Researcher: The target is a protein tyrosine phosphatase: MKKILVLCTGNSCRSQMAEGYLKHFAGNKAEVFSAGVERHGVNPKAVEVMKEDGIDISHNTSKNVSRFHNISFDYVITVCDNAKERCPVFPSTAKRFHHNFPDPAKAMGTKDEIMQQFRTVRDLIKQYCAAFIALNISPGNETL

The starting antibody Fv, numbered sequentially along each chain, is: VH: EVTLKESGPALVKPTQTLTLTCTFSGFSLNTPVLGVGWIRQPPGKALEWLANINGKDKKNYNPSLKNRLTISKDTSKNQVVLTMTNMDPVDTATYYCARTVVFILDVWGQGTMVTVSS VL: DIQMTQSPSSLSASVGDRVTITCLASEDINGLLAWYQQKPGKAPKLLIYAANDLASGVPSRFSGSGSGTDYTLTISSLQPEDFATYYCQQYSNGHFTFGGGTKVEIK

Predicted complex (target, then binder):
Amino acid sequence: MKKILVLCTGNSCRSQMAEGYLKHFAGNKAEVFSAGVERHGVNPKAVEVMKEDGIDISHNTSKNVSRFHNISFDYVITVCDNAKERCPVFPSTAKRFHHNFPDPAKAMGTKDEIMQQFRTVRDLIKQYCAAFIALNISPGNETL
Amino acid sequence: EVTLKESGPALVKPTQTLTLTCTFSGFSLNTPVLGVGWIRQPPGKALEWLANINGKDKKNYNPSLKNRLTISKDTSKNQVVLTMTNMDPVDTATYYCARTVVFILDVWGQGTMVTVSS
Amino acid sequence: DIQMTQSPSSLSASVGDRVTITCLASEDINGLLAWYQQKPGKAPKLLIYAANDLASGVPSRFSGSGSGTDYTLTISSLQPEDFATYYCQQYSNGHFTFGGGTKVEIK
Repeated sequence: MKKILVLCTGNSCRSQMAEGYLKHFAGNKAEVFSAGVERHGVNPKAVEVMKEDGIDISHNTSKNVSRFHNISFDYVITVCDNAKERCPVFPSTAKRFHHNFPDPAKAMGTKDEIMQQFRTVRDLIKQYCAAFIALNISPGNETL
Repeated sequence: EVTLKESGPALVKPTQTLTLTCTFSGFSLNTPVLGVGWIRQPPGKALEWLANINGKDKKNYNPSLKNRLTISKDTSKNQVVLTMTNMDPVDTATYYCARTVVFILDVWGQGTMVTVSS
Repeated sequence: DIQMTQSPSSLSASVGDRVTITCLASEDINGLLAWYQQKPGKAPKLLIYAANDLASGVPSRFSGSGSGTDYTLTISSLQPEDFATYYCQQYSNGHFTFGGGTKVEIK
């Protein structure tokens, strides 16, 4: 069974949403983990926008990447914005992937404007995760 | 293994309708993630996207050509069909079908050359 | 509609050279960009998707970078088999807009 690790800085928004979608699209074809270099707790707005799309991440935890040093991953995906923050490095033989996503936790504006930024980032992450599973895990899989 | 193959006429007269069939294997066209797209390439020129259809029958067309294009699928035959009306000599090109993953063209057919002339 | 401007239209380089090809989108495409390699008489082949992720089987000398409207394909050490035309393609709006292509030739 393939093992996927998704990383961002705090493991609160982007990597949590990505974990949710990767698990959803992969089904039983891959085991999916997420972590960060800091533990910021799971953002309630991320939980809310994922619930709007039918994905329950309310039981997820924010984890430090150090807890996974003894696990052999097939894939490591970083989802931080390396132009605006320091993305985590995970020493590994895994195949590496990266996509820059805006940090929705830094969104400014009214409550509705902030929630819309979370939905926008959620939708970008959803598209990326669907493509990742189809291209790397289940190329002929009808369950996507 | 995912494969796609284009079939259709090699020669079409101006004003006729071109019908191309993409026959594929190694995947099912039944989810919104997977689809089939059509792309053409005039000799010596750039790639031009024509149309795309996904497994939930969502269709997208190149806006400059959409009045001439129709895309459909027959999932029981693993086929996608493109029709293009009112063919003109400027439409002479190699026509490709390719699998789309979301909107990424990850596996391409070998292409079929279509010449439009009197 | 989103326009993709690819440059240069052609270039000549020697084996071992670092080659850089650029694509400029007419609006922000959020890293939703793919690169394809096409050899004469052959169908295109996916090299890179999501601006920087290598497709399966693509050598590590290929890399992609960029964000917003500006994107780059780099071949770190050109090999004889890398003679081809390269195309970028945006996919941020449900359309598949290609750049005009860059022909890479050996000196």

Modeller: Every structure and binding effect discussed here is a prediction, not a measurement.

Researcher: With H: and L: marking the binder's heavy and light chains, predict the consequence of H:p.Gly26Phe for target engagement.

Modeller: Probably no change. In CDR-H1, H:Gly26 only grazes target Gly140, and the much larger phenylalanine finds no lasting contact.

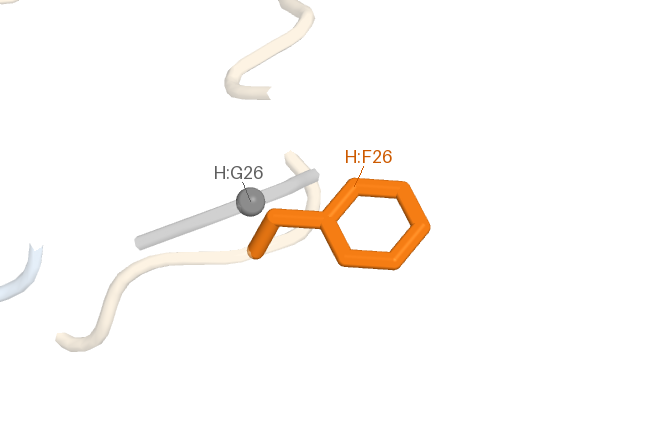
H:p.Gly26Phe is shown with the old residue gray and the new one orange; target residues, blue in close-ups, are too distant to appear. Dashes in these pictures mark polar contacts in a single prediction; some don't hold up in repeat predictions, and the text doesn't count them.

Researcher: Could H:p.Thr31Ser boost affinity for the target?

Modeller: No, predicted binding stays level. H:Thr31 in CDR-H1 rests against target Thr143 and Leu144, whereas serine, a methyl group smaller, only brushes Leu144. H:Val102 also loses its packing against target Ala131, so these contacts appear dispensable here.

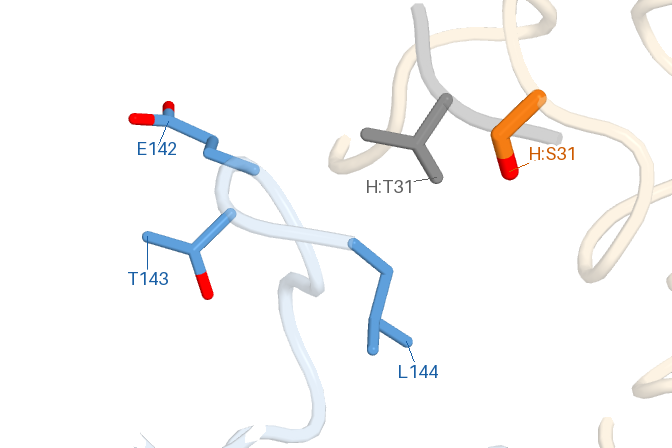
H:p.Thr31Ser is shown beside target Glu142, Thr143 and Leu144.

Researcher: Does binding get worse or better with L:p.Tyr91Glu?

Modeller: Better, by prediction, and this variant becomes the incumbent, the design that subsequent substitutions build on. Both side chains at this CDR-L3 position only skim target Gln127, so direct contacts don't explain the gain. Elsewhere, H:Phe103 now packs against target Ala131; removing the bulky tyrosine may let CDR-H3 settle closer.

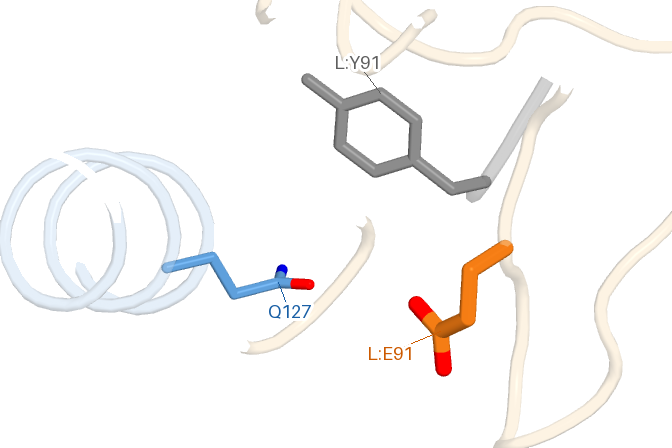
L:p.Tyr91Glu is shown with target Gln127.

Researcher: Is H:p.Ser28Thr likely to strengthen binding?

Modeller: No, it is predicted to be neutral. The backbone of H:Ser28 in CDR-H1 hydrogen-bonds to target Asn141. Threonine keeps that bond and adds another to the same residue, perhaps without benefit because it replaces bonds to water.

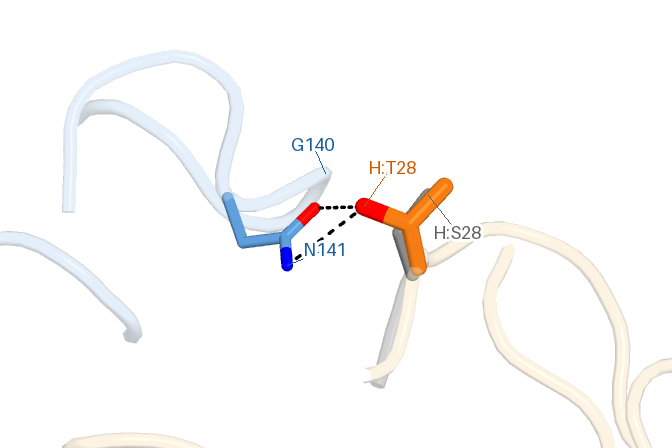
H:p.Ser28Thr is shown near target Gly140 and Asn141.

Researcher: Does the H:p.Val33Met variant bind more tightly than the incumbent?

Modeller: No, about as tightly in the model. H:Val33 in CDR-H1 lies against target Phe25, Ala130 and Leu144. The longer methionine keeps Phe25 and Ala130 but exchanges Leu144 for Lys126, apparently an even trade.

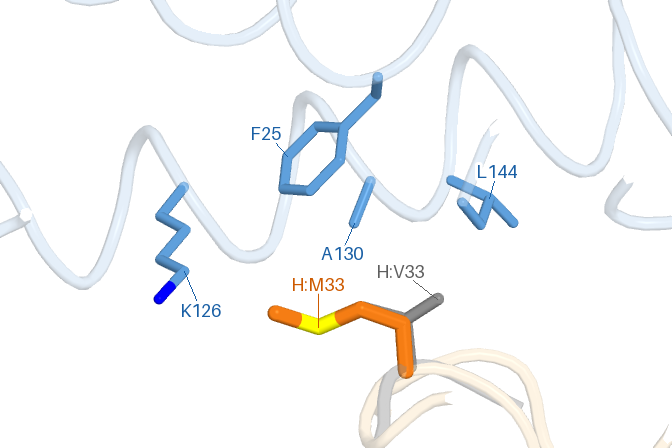
H:p.Val33Met is shown among target Phe25, Lys126, Ala130 and Leu144.

Researcher: What consequence do you predict for H:p.Gly26Asn?

Modeller: Engagement is expected to stay the same. H:Gly26 lightly touches target Pro139 and Gly140 in the incumbent, and asparagine only grazes Gly140. Its amide finds no hydrogen-bonding partner on the target.

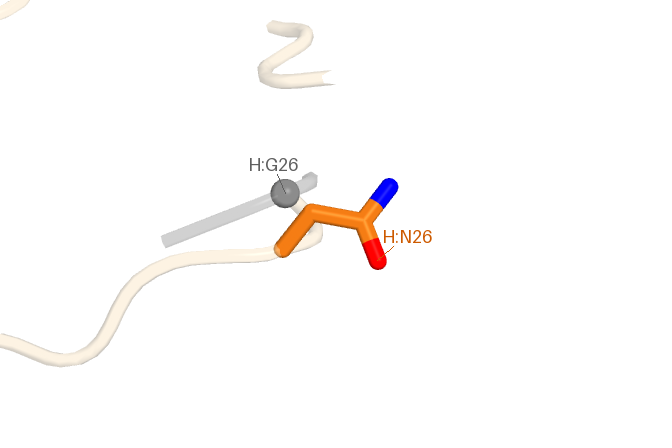
H:p.Gly26Asn is shown with no target residue near enough to draw.

Researcher: Could H:p.Ser28Pro boost affinity?

Modeller: No, computed binding stays level. Proline, which has no backbone NH, gives up serine's backbone hydrogen bond to target Asn141 and leans against that residue instead. This suggests the bond is not essential.

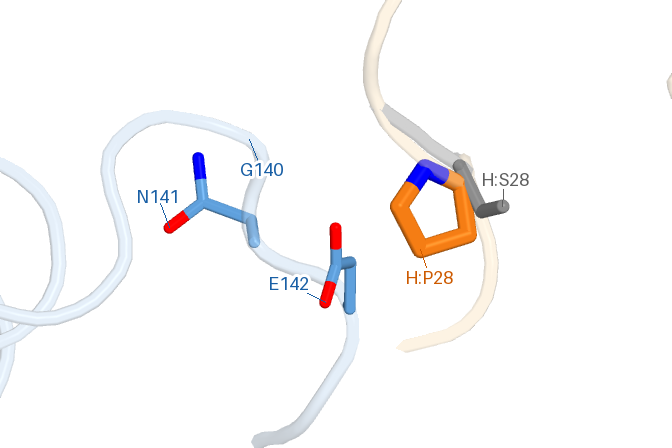
H:p.Ser28Pro is shown beside target Gly140, Asn141 and Glu142.

Researcher: Can you tell me whether binding gets worse or better with L:p.Leu32Phe?

Modeller: Better, the predictions say, so it joins L:p.Tyr91Glu in the incumbent. L:Leu32 in CDR-L1 makes only glancing contact with target His99, Leu124 and Gln127. Phenylalanine packs against all of them and Tyr128 too. Its broad ring probably fills space between the target's strand and helix that leucine leaves open.

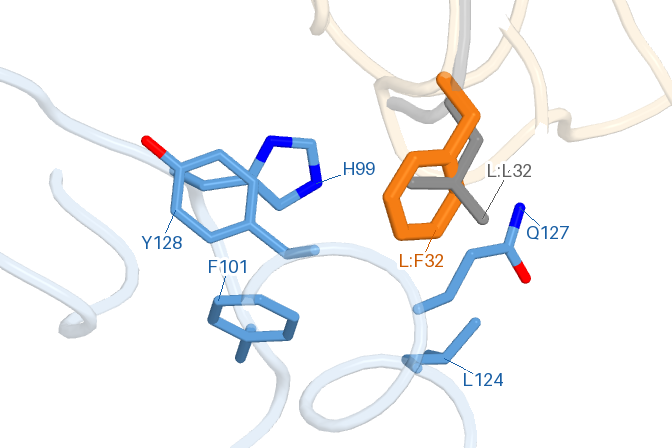
L:p.Leu32Phe is shown among target His99, Phe101, Leu124, Gln127 and Tyr128.

Researcher: Is H:p.Phe27Lys likely to strengthen binding?

Modeller: No, the modelled effect is neutral. H:Phe27 in CDR-H1 skims target Gly140 and Asn141, and lysine skims only Asn141. Meanwhile, H:Val101 gains packing against target Leu135, and H:Arg99 loses its hydrogen bond to the backbone of target Pro139. Those shifts may cancel.

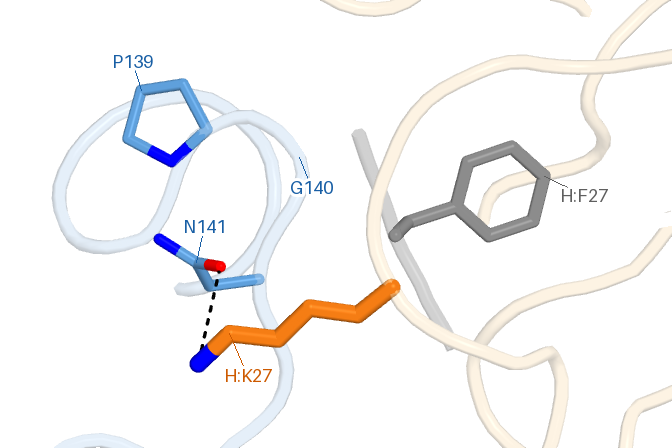
H:p.Phe27Lys is shown near target Pro139, Gly140 and Asn141.

Researcher: Does the H:p.Ser28Ala variant hold the target more tightly than the incumbent does?

Modeller: No, it is predicted to hold about as tightly. The backbone hydrogen bond to target Asn141 disappears, and alanine makes no persistent contact in its place. That again suggests this position contributes little.

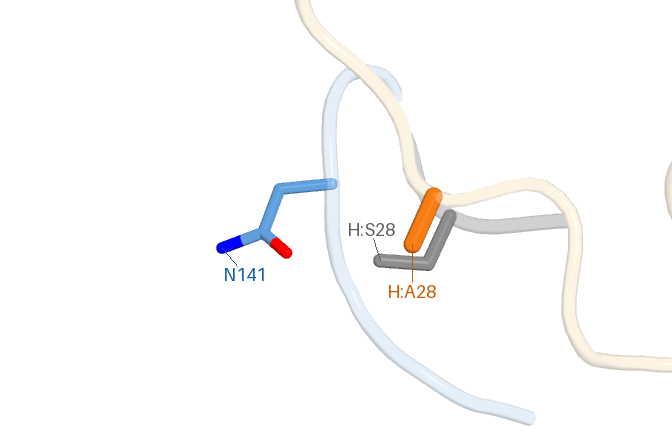
H:p.Ser28Ala is shown with target Asn141.

Researcher: Predict what H:p.Val33Phe does to engagement.

Modeller: No real change is expected. In this comparison H:Val33 contacts target Ala130 and Leu144. Phenylalanine keeps Ala130 and reaches Phe25 and Lys126, but lets go of Leu144. As with methionine, extra bulk seems to relocate the packing without improving it.

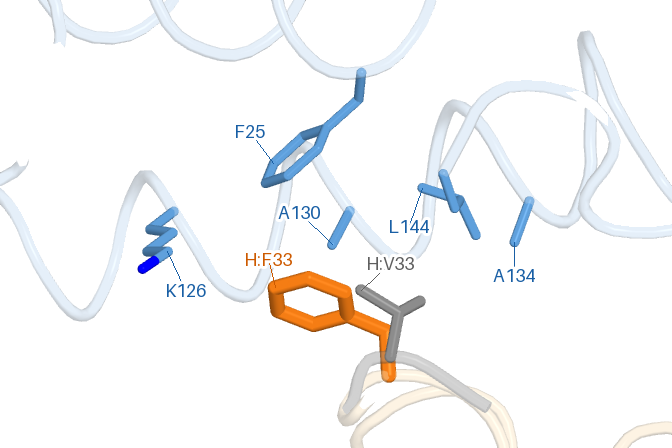
H:p.Val33Phe is shown among target Phe25, Lys126, Ala130, Ala134 and Leu144.

Researcher: Could L:p.Asn52Ser boost affinity?

Modeller: Yes, it boosts predicted binding and is carried into the incumbent. Both residues at this CDR-L2 position hydrogen-bond to the backbone of target His98. Nearby, the backbone of L:Ala50 regains a hydrogen bond to target His99 that the starting design also has. The shorter serine may let the loop sit closer to the target's strand.

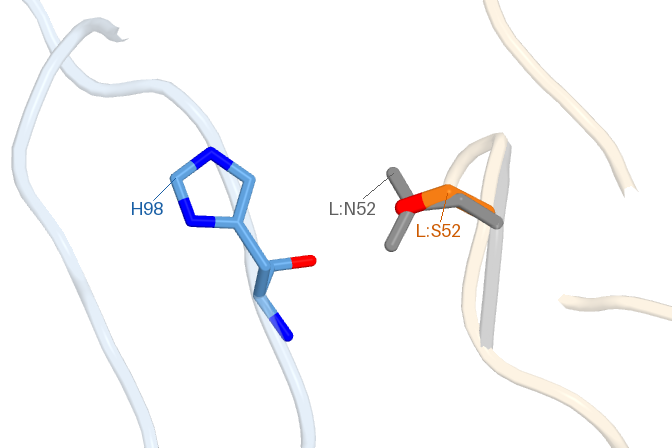
L:p.Asn52Ser is shown beside target His98.

Researcher: Is binding worse or better with L:p.His95Arg?

Modeller: Most likely neither, according to the model. Neither histidine nor arginine keeps contact with the target from this CDR-L3 position, so the added length and charge have no evident partner.

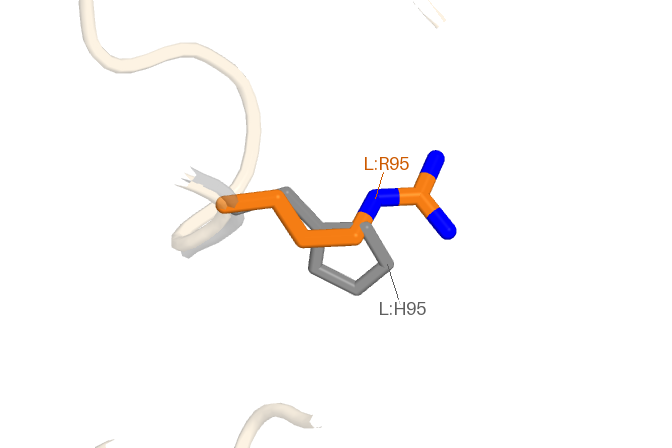
L:p.His95Arg is shown with no target residue within drawing range.

Researcher: Is H:p.Ser28Val likely to strengthen binding?

Modeller: No, it is computed to be neutral. In the current incumbent, H:Ser28 only brushes target Gly140 and Asn141. Valine makes a backbone hydrogen bond to Asn141, while H:Val33 loses its packing against target Leu144. Binding again seems insensitive to how this position meets the target's loop.

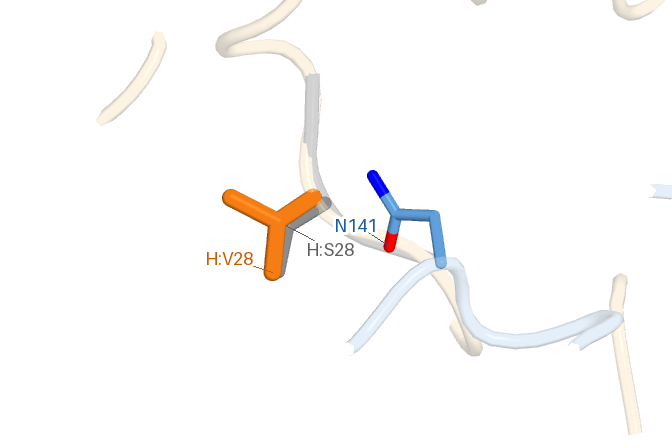
H:p.Ser28Val is shown next to target Asn141.

Researcher: Does the L:p.Asp53Leu variant bind more tightly than the incumbent?

Modeller: No, less tightly by prediction, so the aspartate stays. L:Asp53 in CDR-L2 rests on target Phe97 and hydrogen-bonds to Tyr128 and the backbone of His98. Leucine keeps the packing, but its nonpolar side chain cannot make those bonds.

The bonds from L:Ala50 to target His99 and from L:Ser52 to target His98 also go, as does the packing of H:Phe27 against target Gly140. New contact between H:Phe103 and target Gln127 apparently cannot compensate. The aspartate probably holds CDR-L2 in register with the strand.

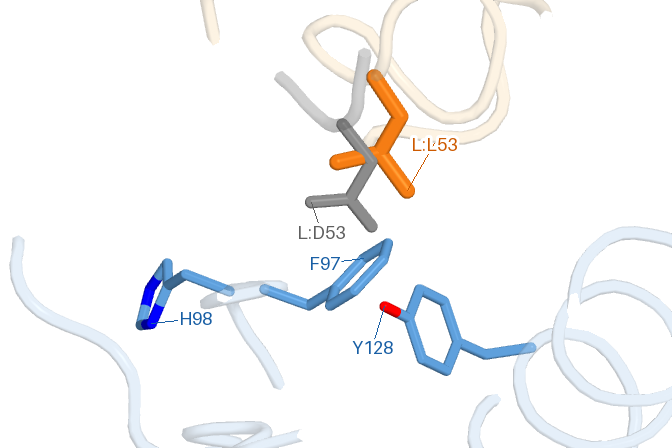
L:p.Asp53Leu is shown with target Phe97, His98 and Tyr128.

Researcher: Which design ranks highest overall?

Modeller: The one combining L:p.Tyr91Glu, L:p.Leu32Phe and L:p.Asn52Ser. Its predicted binding is far better than the starting design's, and its interface is modelled with confidence. Its sequence is: VH: EVTLKESGPALVKPTQTLTLTCTFSGFSLNTPVLGVGWIRQPPGKALEWLANINGKDKKNYNPSLKNRLTISKDTSKNQVVLTMTNMDPVDTATYYCARTVVFILDVWGQGTMVTVSS VL: DIQMTQSPSSLSASVGDRVTITCLASEDINGFLAWYQQKPGKAPKLLIYAASDLASGVPSRFSGSGSGTDYTLTISSLQPEDFATYYCQQESNGHFTFGGGTKVEIK

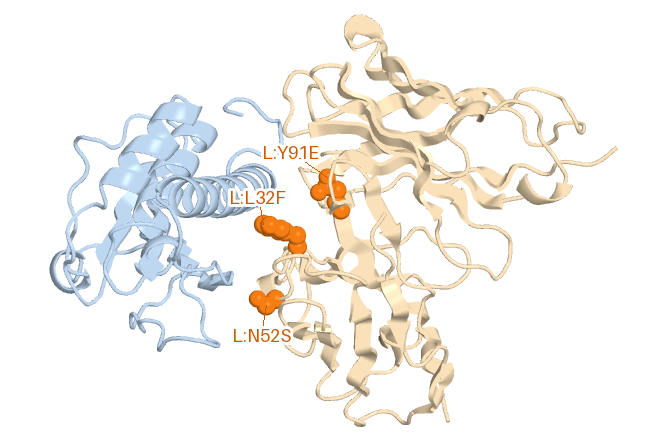
The whole final complex is shown with the target pale blue, the binder pale orange and the side chains that differ from the start as orange spheres.

Researcher: What does this target want from a binder?

Modeller: The predictions favor an aromatic ring at L:32, against target His99, Leu124, Gln127 and Tyr128. Along the target's Phe97 to His99 strand they favor short hydrogen-bonding side chains, L:Ser52 and L:Asp53, supported by the backbones of L:Ala50 and L:Asn30. They also prefer glutamate to tyrosine at L:91, possibly for an indirect reason.

Hydrophobic H:Val101, H:Val102 and H:Phe103 cover the target's helix around Ala131, while L:Tyr49 hydrogen-bonds to target Asn136 and H:Arg99 to the backbone of target Pro139. No variant tests these positions directly. The substitutions at H:26, H:27, H:28, H:31, H:33 and L:95 are tolerated but bring no predicted gain.

The predictions argue against leucine at L:53, which gives up the hydrogen-bond network, and against returning to leucine at L:32, asparagine at L:52 or tyrosine at L:91.